Reading the interface between a minibinder and a single-stranded DNA-binding protein

The starting design is a 68-residue minibinder, two helices joined by a loop, set against a single-stranded DNA-binding protein from Flavobacteriales.

Target sequence: MNGTLNKVILIGHLGDEVKMHYFEGGNCIGRFPLATNEVYINKTTGEKITSTEWHNIVVRNKAAEICEKYLSKGDKIYIEGRIKSRQWQAEDGATKYTTEIQVTEFTFLTTKKDTDLSKSSLPTGSAPDDFNV

Starting design: GPVEEAIGRARRVLLYQIMELRNIRRTIRRLGDREPEAARILQQDFAEALADFQRRLRAYRAAVRAYQ

The predicted pose of the binder on its target:
């Protein structure tokens, strides 16, 4: 058995809201575009140039519901995932491929919606005394 | 009353921010030295989030003192 690795790390900003798709049997996925930027200086003009790469992010089931609830366009997120190609048929019959990043771990870096993640993730009770970070 | 309710909402936001800050710190520690660029970016995000939390905590504490 030879080991292989399919791992991606991204930190970027959402380009649109999370779009949810629900399947029979209770499964769901959420999709959103994620932007990452690279910056360089044009040697001739001294102009700062930003090159943006867009990634198709896929989250599943509970993770998808959490992302949809707490993420908005422009929000920043840390992602770990793996590269997957998805095949589909264009209207002209051509076979097309979309590269997706299927999320395995995420960390919200900015949240602009409801501050309530879920009941299981809320601090218990009304005790006001643990504000240690 | 309305003041008490506003204080309660502020407390819940602070508690949520603590969870966010702790999650960022946990991710930084999990990355360790193996992903220094990602860790550096996350450390900057942590610092900014911490500053916002501290500002809100000061406002919350002032509101609690004034209410009591």

Near its loop, the binder lies across the target's strands, meeting Ile9, Ile11, Tyr78 and Thr107, along with nearby Leu109. Farther along, its helices hold the target's C-terminal tail, including Phe131 and Val133. Plausible as they may be, all structures and binding effects here are computed, not measured. Mutations are always in the binder, and each design is built on and compared with the template, the best design so far.

Problem: Does Ala38Leu make the predicted association with the target less stable?

Solution: Yes, it is predicted to be far less stable. Ala38, on helix 2, only grazes the target's Ile9 and Ile11, and with leucine there the binder cannot be placed reliably. The larger side chain may have no room against the strands.

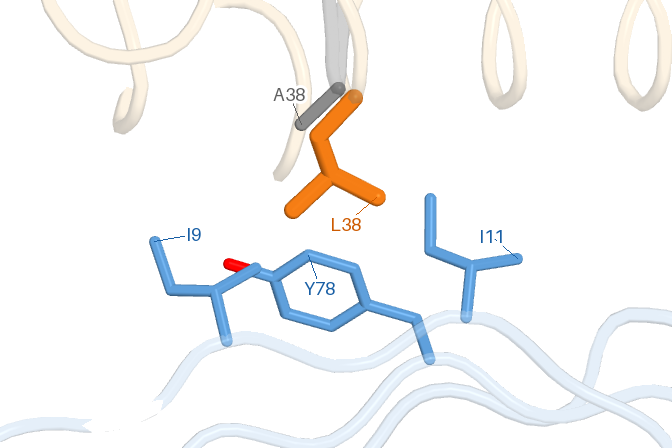
Ala38Leu laid onto the template's pose, with the old side chain gray, the new one orange, and target Ile9, Ile11 and Tyr78 blue. Dashes in these pictures mark polar contacts in a single prediction; the text goes by what most predictions agree on, which may be fewer bonds.

Problem: Suppose you could order the Ala38Leu/Phe46Met variant. Should you expect better or worse binding than the template's?

Solution: Worse; predicted binding drops sharply. In the template, Phe46 on helix 2 rests against the target's Val133, but this design yields no trustworthy pose to compare. Ala38Leu is already damaging alone, so the effect of the methionine is unknown.

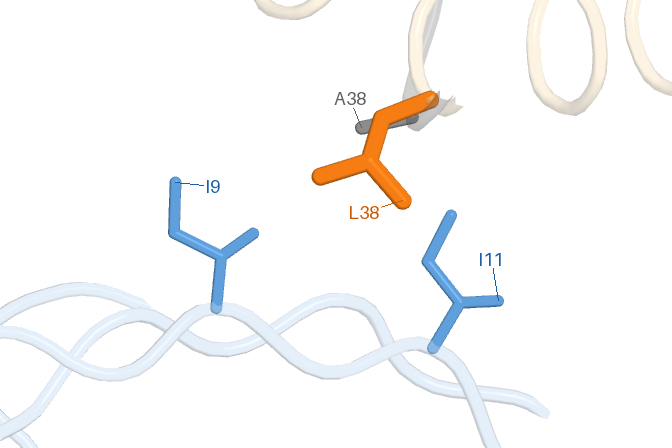
Ala38Leu beside target Ile9 and Ile11.

Problem: Does Ile24Ser give better predicted affinity than the template has?

Solution: No, predicted affinity is much poorer. Ile24 on helix 1 sits against the target's Leu109, whereas serine only brushes the target's Thr107. The binder's Asp45 also leaves target Leu109, although its Glu20 gains contact with target Phe108. A small polar side chain probably leaves this hydrophobic patch poorly covered.

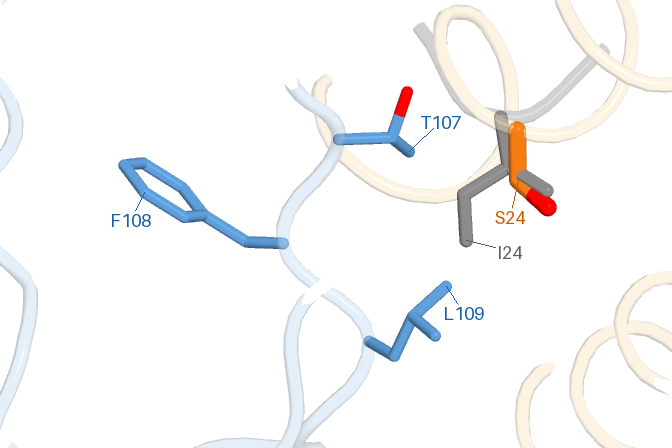
Ile24Ser with target Thr107, Phe108 and Leu109.

Problem: Is Ala38Trp tolerated without loss of predicted affinity?

Solution: No, the predicted loss is large. Alanine's light contact with the target's Ile9 and Ile11 gives way to a complex with no dependable arrangement. Leucine and tryptophan together suggest that position 38 has room only for something small.

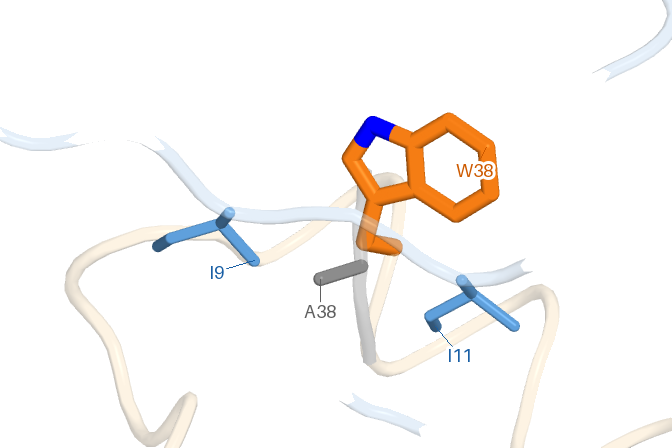
Ala38Trp beside target Ile9 and Ile11.

Problem: Does Ile18Met destabilize the modelled complex?

Solution: No, computed stability is about the same. Both side chains reach from helix 1 to the target's Phe131, so one hydrophobic residue seems to stand in for the other. The starting design remains the template.

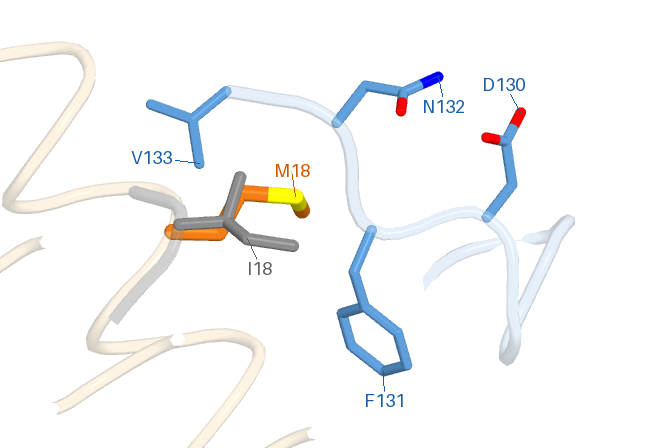
Ile18Met with target Asp130, Phe131, Asn132 and Val133.

Problem: Is the Leu14Ser/Leu15Ile variant expected to bind better or worse than the template?

Solution: Worse; predicted binding falls steeply. Both helix 1 leucines touch the target's Phe131, and Leu15 also meets its Pro123. Neither replacement keeps a lasting contact. The binder shifts, its Ile18 leaves target Phe131, and its Arg25 and Phe53 lose a hydrogen bond and packing, respectively, with target Val133. The tail's hydrophobic seat appears disrupted, though this design alone cannot say which mutation is responsible.

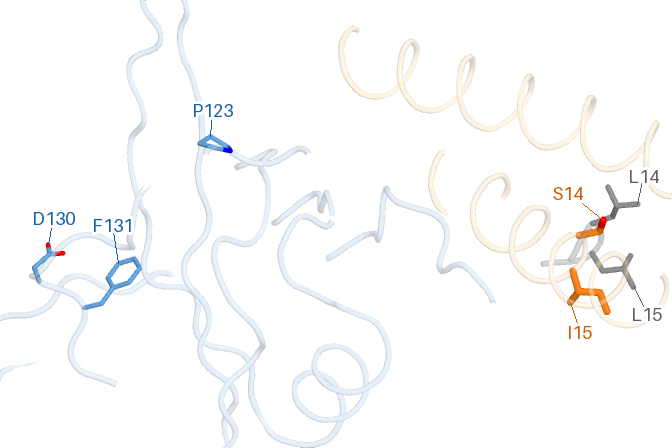
Leu14Ser/Leu15Ile near target Pro123, Asp130 and Phe131.

Problem: Does Leu15Ile/Met19Val improve on the template's predicted affinity?

Solution: No, predicted affinity is about equal, and the template stays. Ile15 only skims the target's Ser126 and Phe131, and Val19 gives up methionine's contact with target Leu122. The binder's Glu20 gains a hydrogen bond to the backbone of target Thr110. Since Leu15Ile is tolerated here, Leu14Ser becomes the likelier cause of the previous drop.

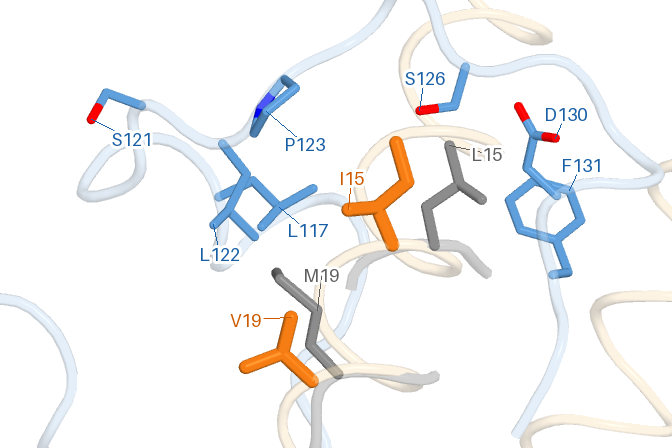
Leu15Ile/Met19Val with target residues including Leu122, Pro123, Ser126 and Phe131.

Problem: Can the binder take Ala49Asn without losing predicted affinity?

Solution: Yes, and predicted affinity even improves. Ala49 on helix 2 has no regular partner, while asparagine just reaches the target's Leu109, Thr110 and Thr111. Its amide may suit the polar groups of this loop, but such light contacts do not fully explain the gain. This design becomes the template.

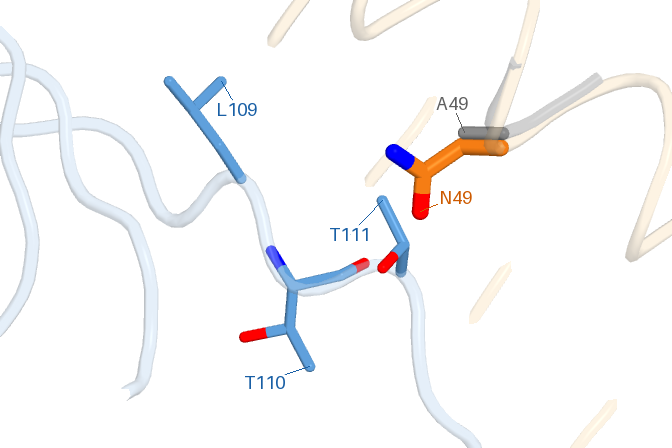
Ala49Asn beside target Leu109, Thr110 and Thr111.

Problem: Does Ile18Thr/Phe53His make the predicted association less stable?

Solution: No, it is predicted to become more stable. Thr18 keeps isoleucine's contact with the target's Phe131. On helix 2, position 53 trades packing against target Val133 for a hydrogen bond to the backbone of target Phe131. Elsewhere, binder Arg22 forms a salt bridge with target Asp130, binder Glu20 bonds to the backbone of target Thr110, and binder Phe46 regains target Val133. Histidine may help by offering the tail a polar ring, but neither mutation is tested alone. Both enter the template.

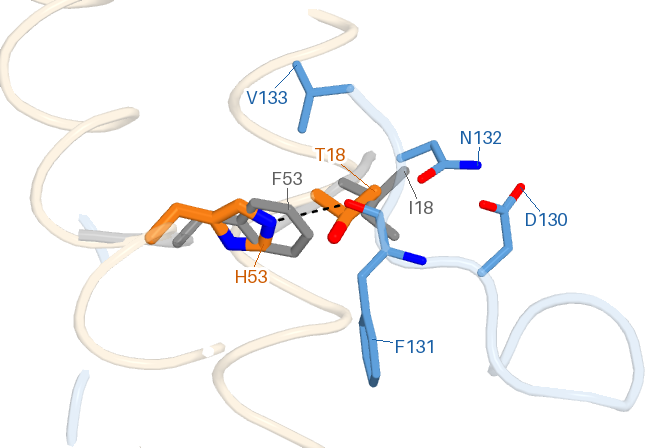
Ile18Thr/Phe53His with target Asp130, Phe131, Asn132 and Val133.

Problem: If you ordered the Arg30Leu variant, would you expect better or worse binding than the template's?

Solution: Worse; predicted binding drops a long way. Arg30 on helix 1 forms a salt bridge with the target's Glu80, while leucine hardly reaches the target's Thr107. The binder moves, and although its Arg34 takes over the bridge, its Tyr16 loses target Tyr70 and Lys112. The original charge pair probably helps keep the helix in register.

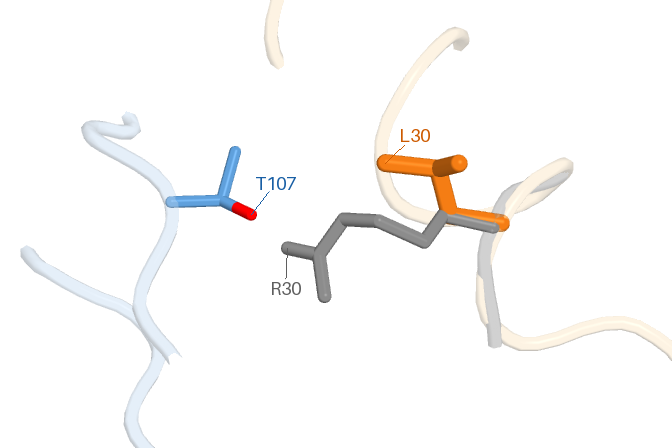
Arg30Leu near target Thr107, with the old binder laid onto the new pose.

Problem: Does Leu15Phe/Arg25Gln give higher computed affinity than the template has?

Solution: No, computed affinity is about equal. Phe15 meets the target's Phe131 more lightly than leucine does. Arg25 lies against the target's Val133 and hydrogen-bonds to its backbone, whereas glutamine only grazes it. Neither original side chain appears essential, and the template is unchanged.

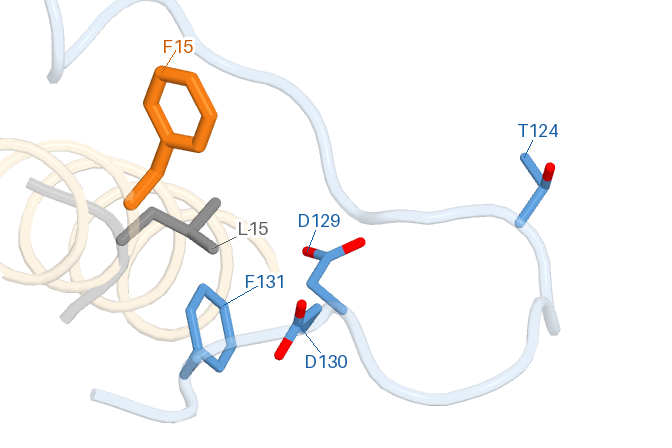
Leu15Phe with target Thr124, Asp129, Asp130 and Phe131.

Problem: Is Tyr16Phe/Leu42Phe tolerated with no loss of modelled affinity?

Solution: No, modelled affinity falls heavily. In the template, Tyr16 nestles among the target's Tyr70, Thr111, Lys112 and Leu117, and Leu42 among the target's Ile11, Tyr78 and Leu109. The variant has no reliable placement. A bulky ring at 42 might crowd the strands, or the hydroxyl at 16 might matter; the two cannot be separated here.

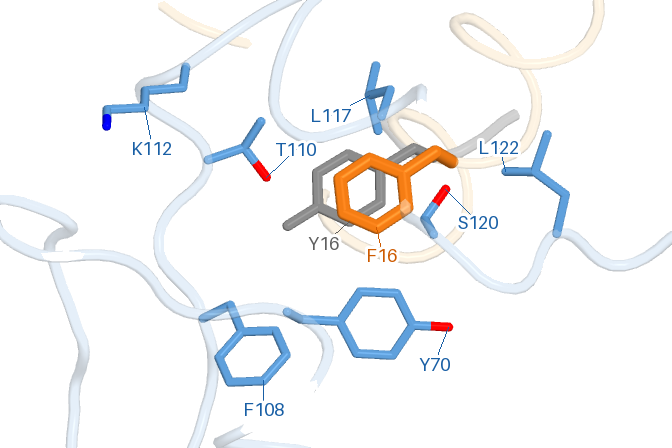
Tyr16Phe with target residues including Tyr70, Phe108, Lys112 and Leu117.

Problem: Does Glu20Leu/Arg22Gln make the modelled complex less stable?

Solution: No, its predicted stability rises. Glu20 hydrogen-bonds to the target's Thr110 and Thr111, while leucine instead lies against the target's Phe108 and Leu109. Gln22 keeps arginine's bond to the backbone of target Asn132 but loses the salt bridge to target Asp130. New hydrogen bonds join binder Gln17 to target Thr111 and binder Tyr60 to target Asp129. Burying more hydrophobic surface is a plausible reason, though the credit belongs to the pair. Both enter the template.

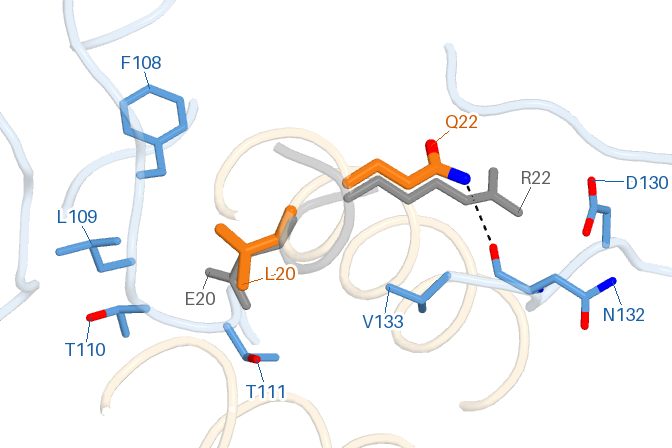
Glu20Leu/Arg22Gln with target residues including Phe108, Leu109, Thr111, Asp130 and Asn132.

Problem: Is the Thr27Leu variant predicted to bind better or worse than the template?

Solution: Neither; predicted binding is about the same. From helix 1, leucine keeps threonine's packing against the target's Tyr78 and Thr107 but cannot hydrogen-bond to the latter. The binder also loses its Arg9 salt bridge to target Asp114 and its Asp45 contact with target Leu109. Extra nonpolar surface may offset these losses. The template keeps threonine.

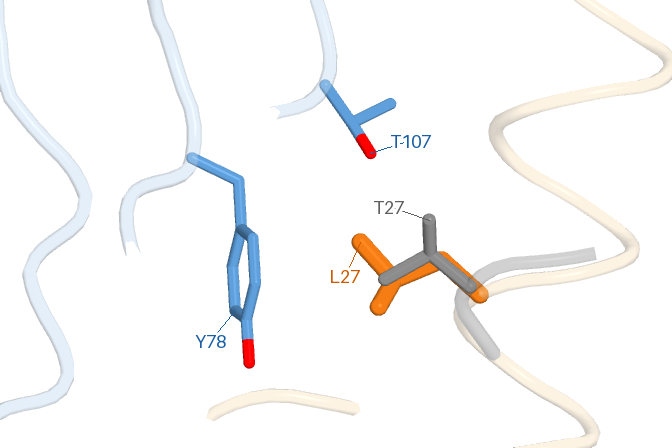
Thr27Leu beside target Tyr78 and Thr107.

Problem: Does Leu21Trp/Leu57Phe give better predicted affinity than the template has?

Solution: No, predicted affinity is far poorer. Leu21 on helix 1 supports the target's Val133, and Leu57 on helix 2 supports the target's Phe131. Neither aromatic replacement holds a contact, the pose changes, and the binder's Arg9 and Arg11 lose their salt bridges to target Asp114 and Asp129. One or both rings may be too large for the tail's seat.

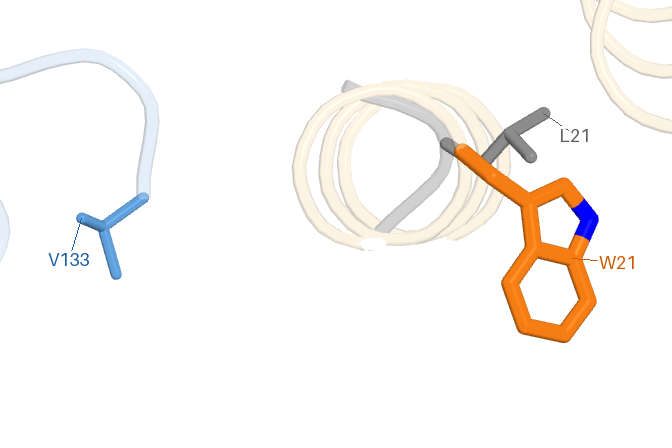
Leu21Trp near target Val133.

Problem: Is Met19Val tolerated without loss of predicted affinity?

Solution: Yes, predicted affinity is essentially unchanged. The shorter valine loses methionine's contact with the target's Leu122, while the binder's Val13 picks up target Lys113. The methionine contact seems dispensable, but with no gain the template stays as it is.

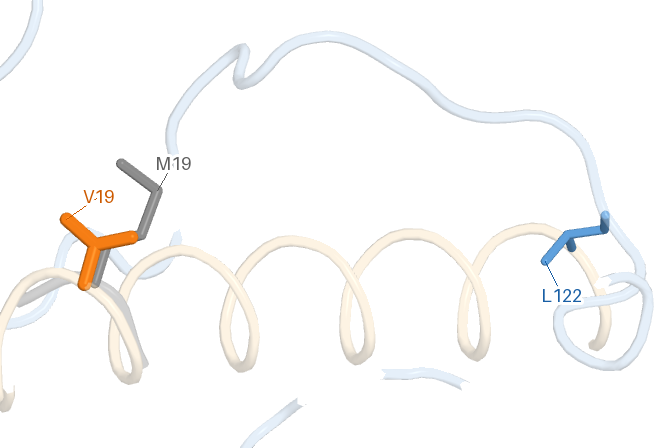
Met19Val near target Leu122.

Problem: Does Leu20Lys/Leu57Phe make the computed association less stable?

Solution: Yes, it is predicted to be much less stable. Lys20 keeps the target's Phe108, gives up its Leu109, and adds a backbone hydrogen bond to target Thr110 and a salt bridge to target Asp114. Phe57 loses leucine's contact with target Phe131, the binder shifts, and its Arg9 parts from target Asp114. Leu57Phe now appears in two displaced designs, which makes it a suspect without isolating it.

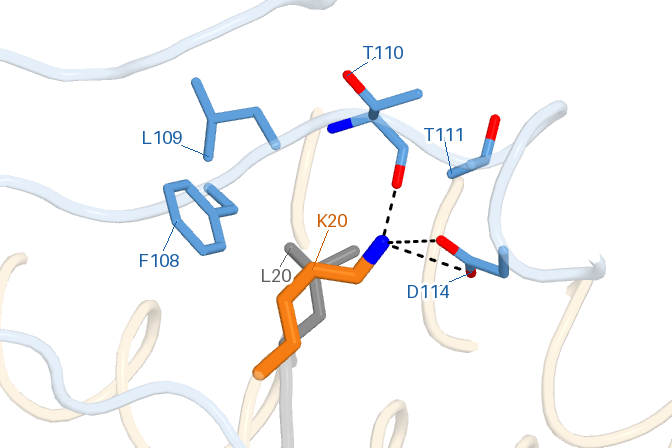
Leu20Lys with target Phe108, Leu109, Thr110, Thr111 and Asp114.

Problem: Suppose the Leu15Gln variant is on offer. Should it bind better or worse than the template?

Solution: Neither; expected binding is about the same. Leucine rests on the target's Phe131, while glutamine only brushes that residue and the target's Leu122 and Pro123. Tolerance of a polar side chain suggests that position 15 lies at the rim of the interface. The template keeps leucine.

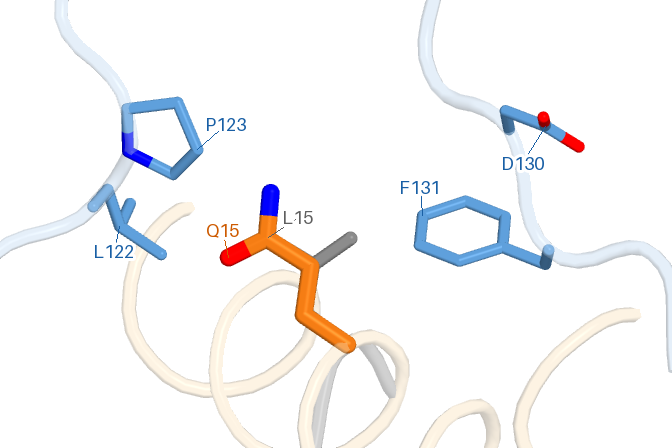
Leu15Gln with target Leu122, Pro123, Asp130 and Phe131.

Problem: Does Leu15Ile raise predicted affinity above the template's?

Solution: No, predicted affinity is about equal, and the template stays. Isoleucine preserves the contact with the target's Phe131. Binder Gln22 gains packing against target Val133, while binder Arg11 loses packing against target Asp129. Although the template has since changed, this result again points to serine as the trouble in Leu14Ser/Leu15Ile.

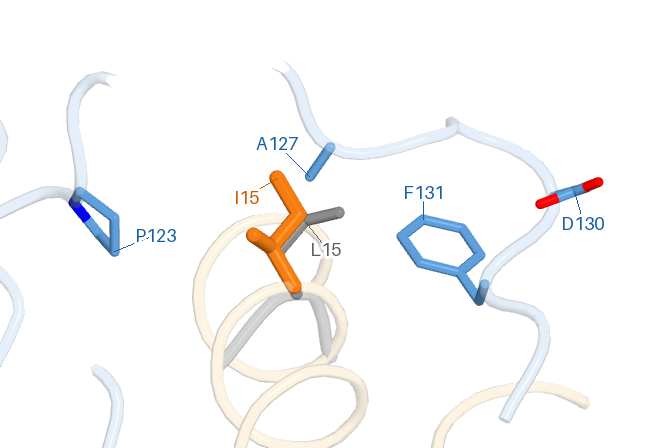
Leu15Ile with target Pro123, Ala127, Asp130 and Phe131.

The best design overall carries Ile18Thr/Glu20Leu/Arg22Gln/Ala49Asn/Phe53His and is predicted to bind far better than the start. Its interface is modelled with confidence, and its Asn49 now hydrogen-bonds to target Thr111 and to the backbone of target Leu109.

Final design: GPVEEAIGRARRVLLYQTMLLQNIRRTIRRLGDREPEAARILQQDFAENLADHQRRLRAYRAAVRAYQ

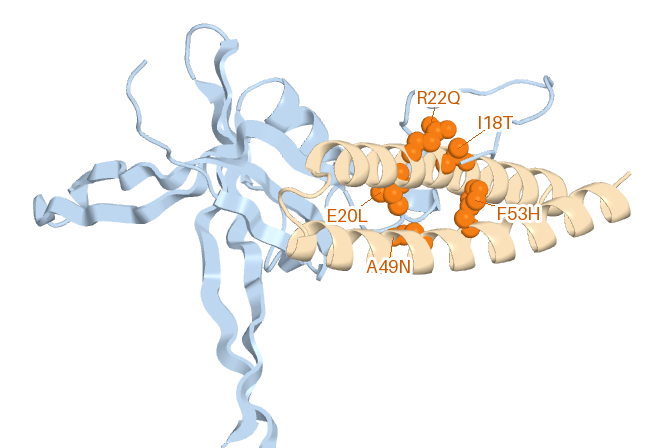
The whole final complex, with the target pale blue, the binder pale orange, and side chains that differ from the start as orange spheres.

Against this target, the predictions favor a close hydrophobic fit over the strands and the adjoining loop. That means a small alanine at binder position 38, isoleucine at 24 against target Leu109, and arginine at 30 to pair with target Glu80. Leucine at 20, favored together with glutamine at 22, extends the cover to target Phe108, and asparagine at 49 gives the loop a polar partner. The binder's Tyr16 and Leu42 are safest kept, although they are tested only as a pair.

For the target's tail, the predictions favor keeping leucines at binder positions 14, 21 and 57 around target Phe131 and Val133, again on evidence from paired mutations. They also favor threonine at 18 together with histidine at 53, which bonds to the tail's backbone. Binder positions 15, 19, 25 and 27 accept the replacements tried with little predicted change. What the predictions argue against is bulk at 38, serine at 24 and probably at 14, losing the arginine at 30, and combinations that put aromatic rings in place of the leucines at 21, 42 or 57.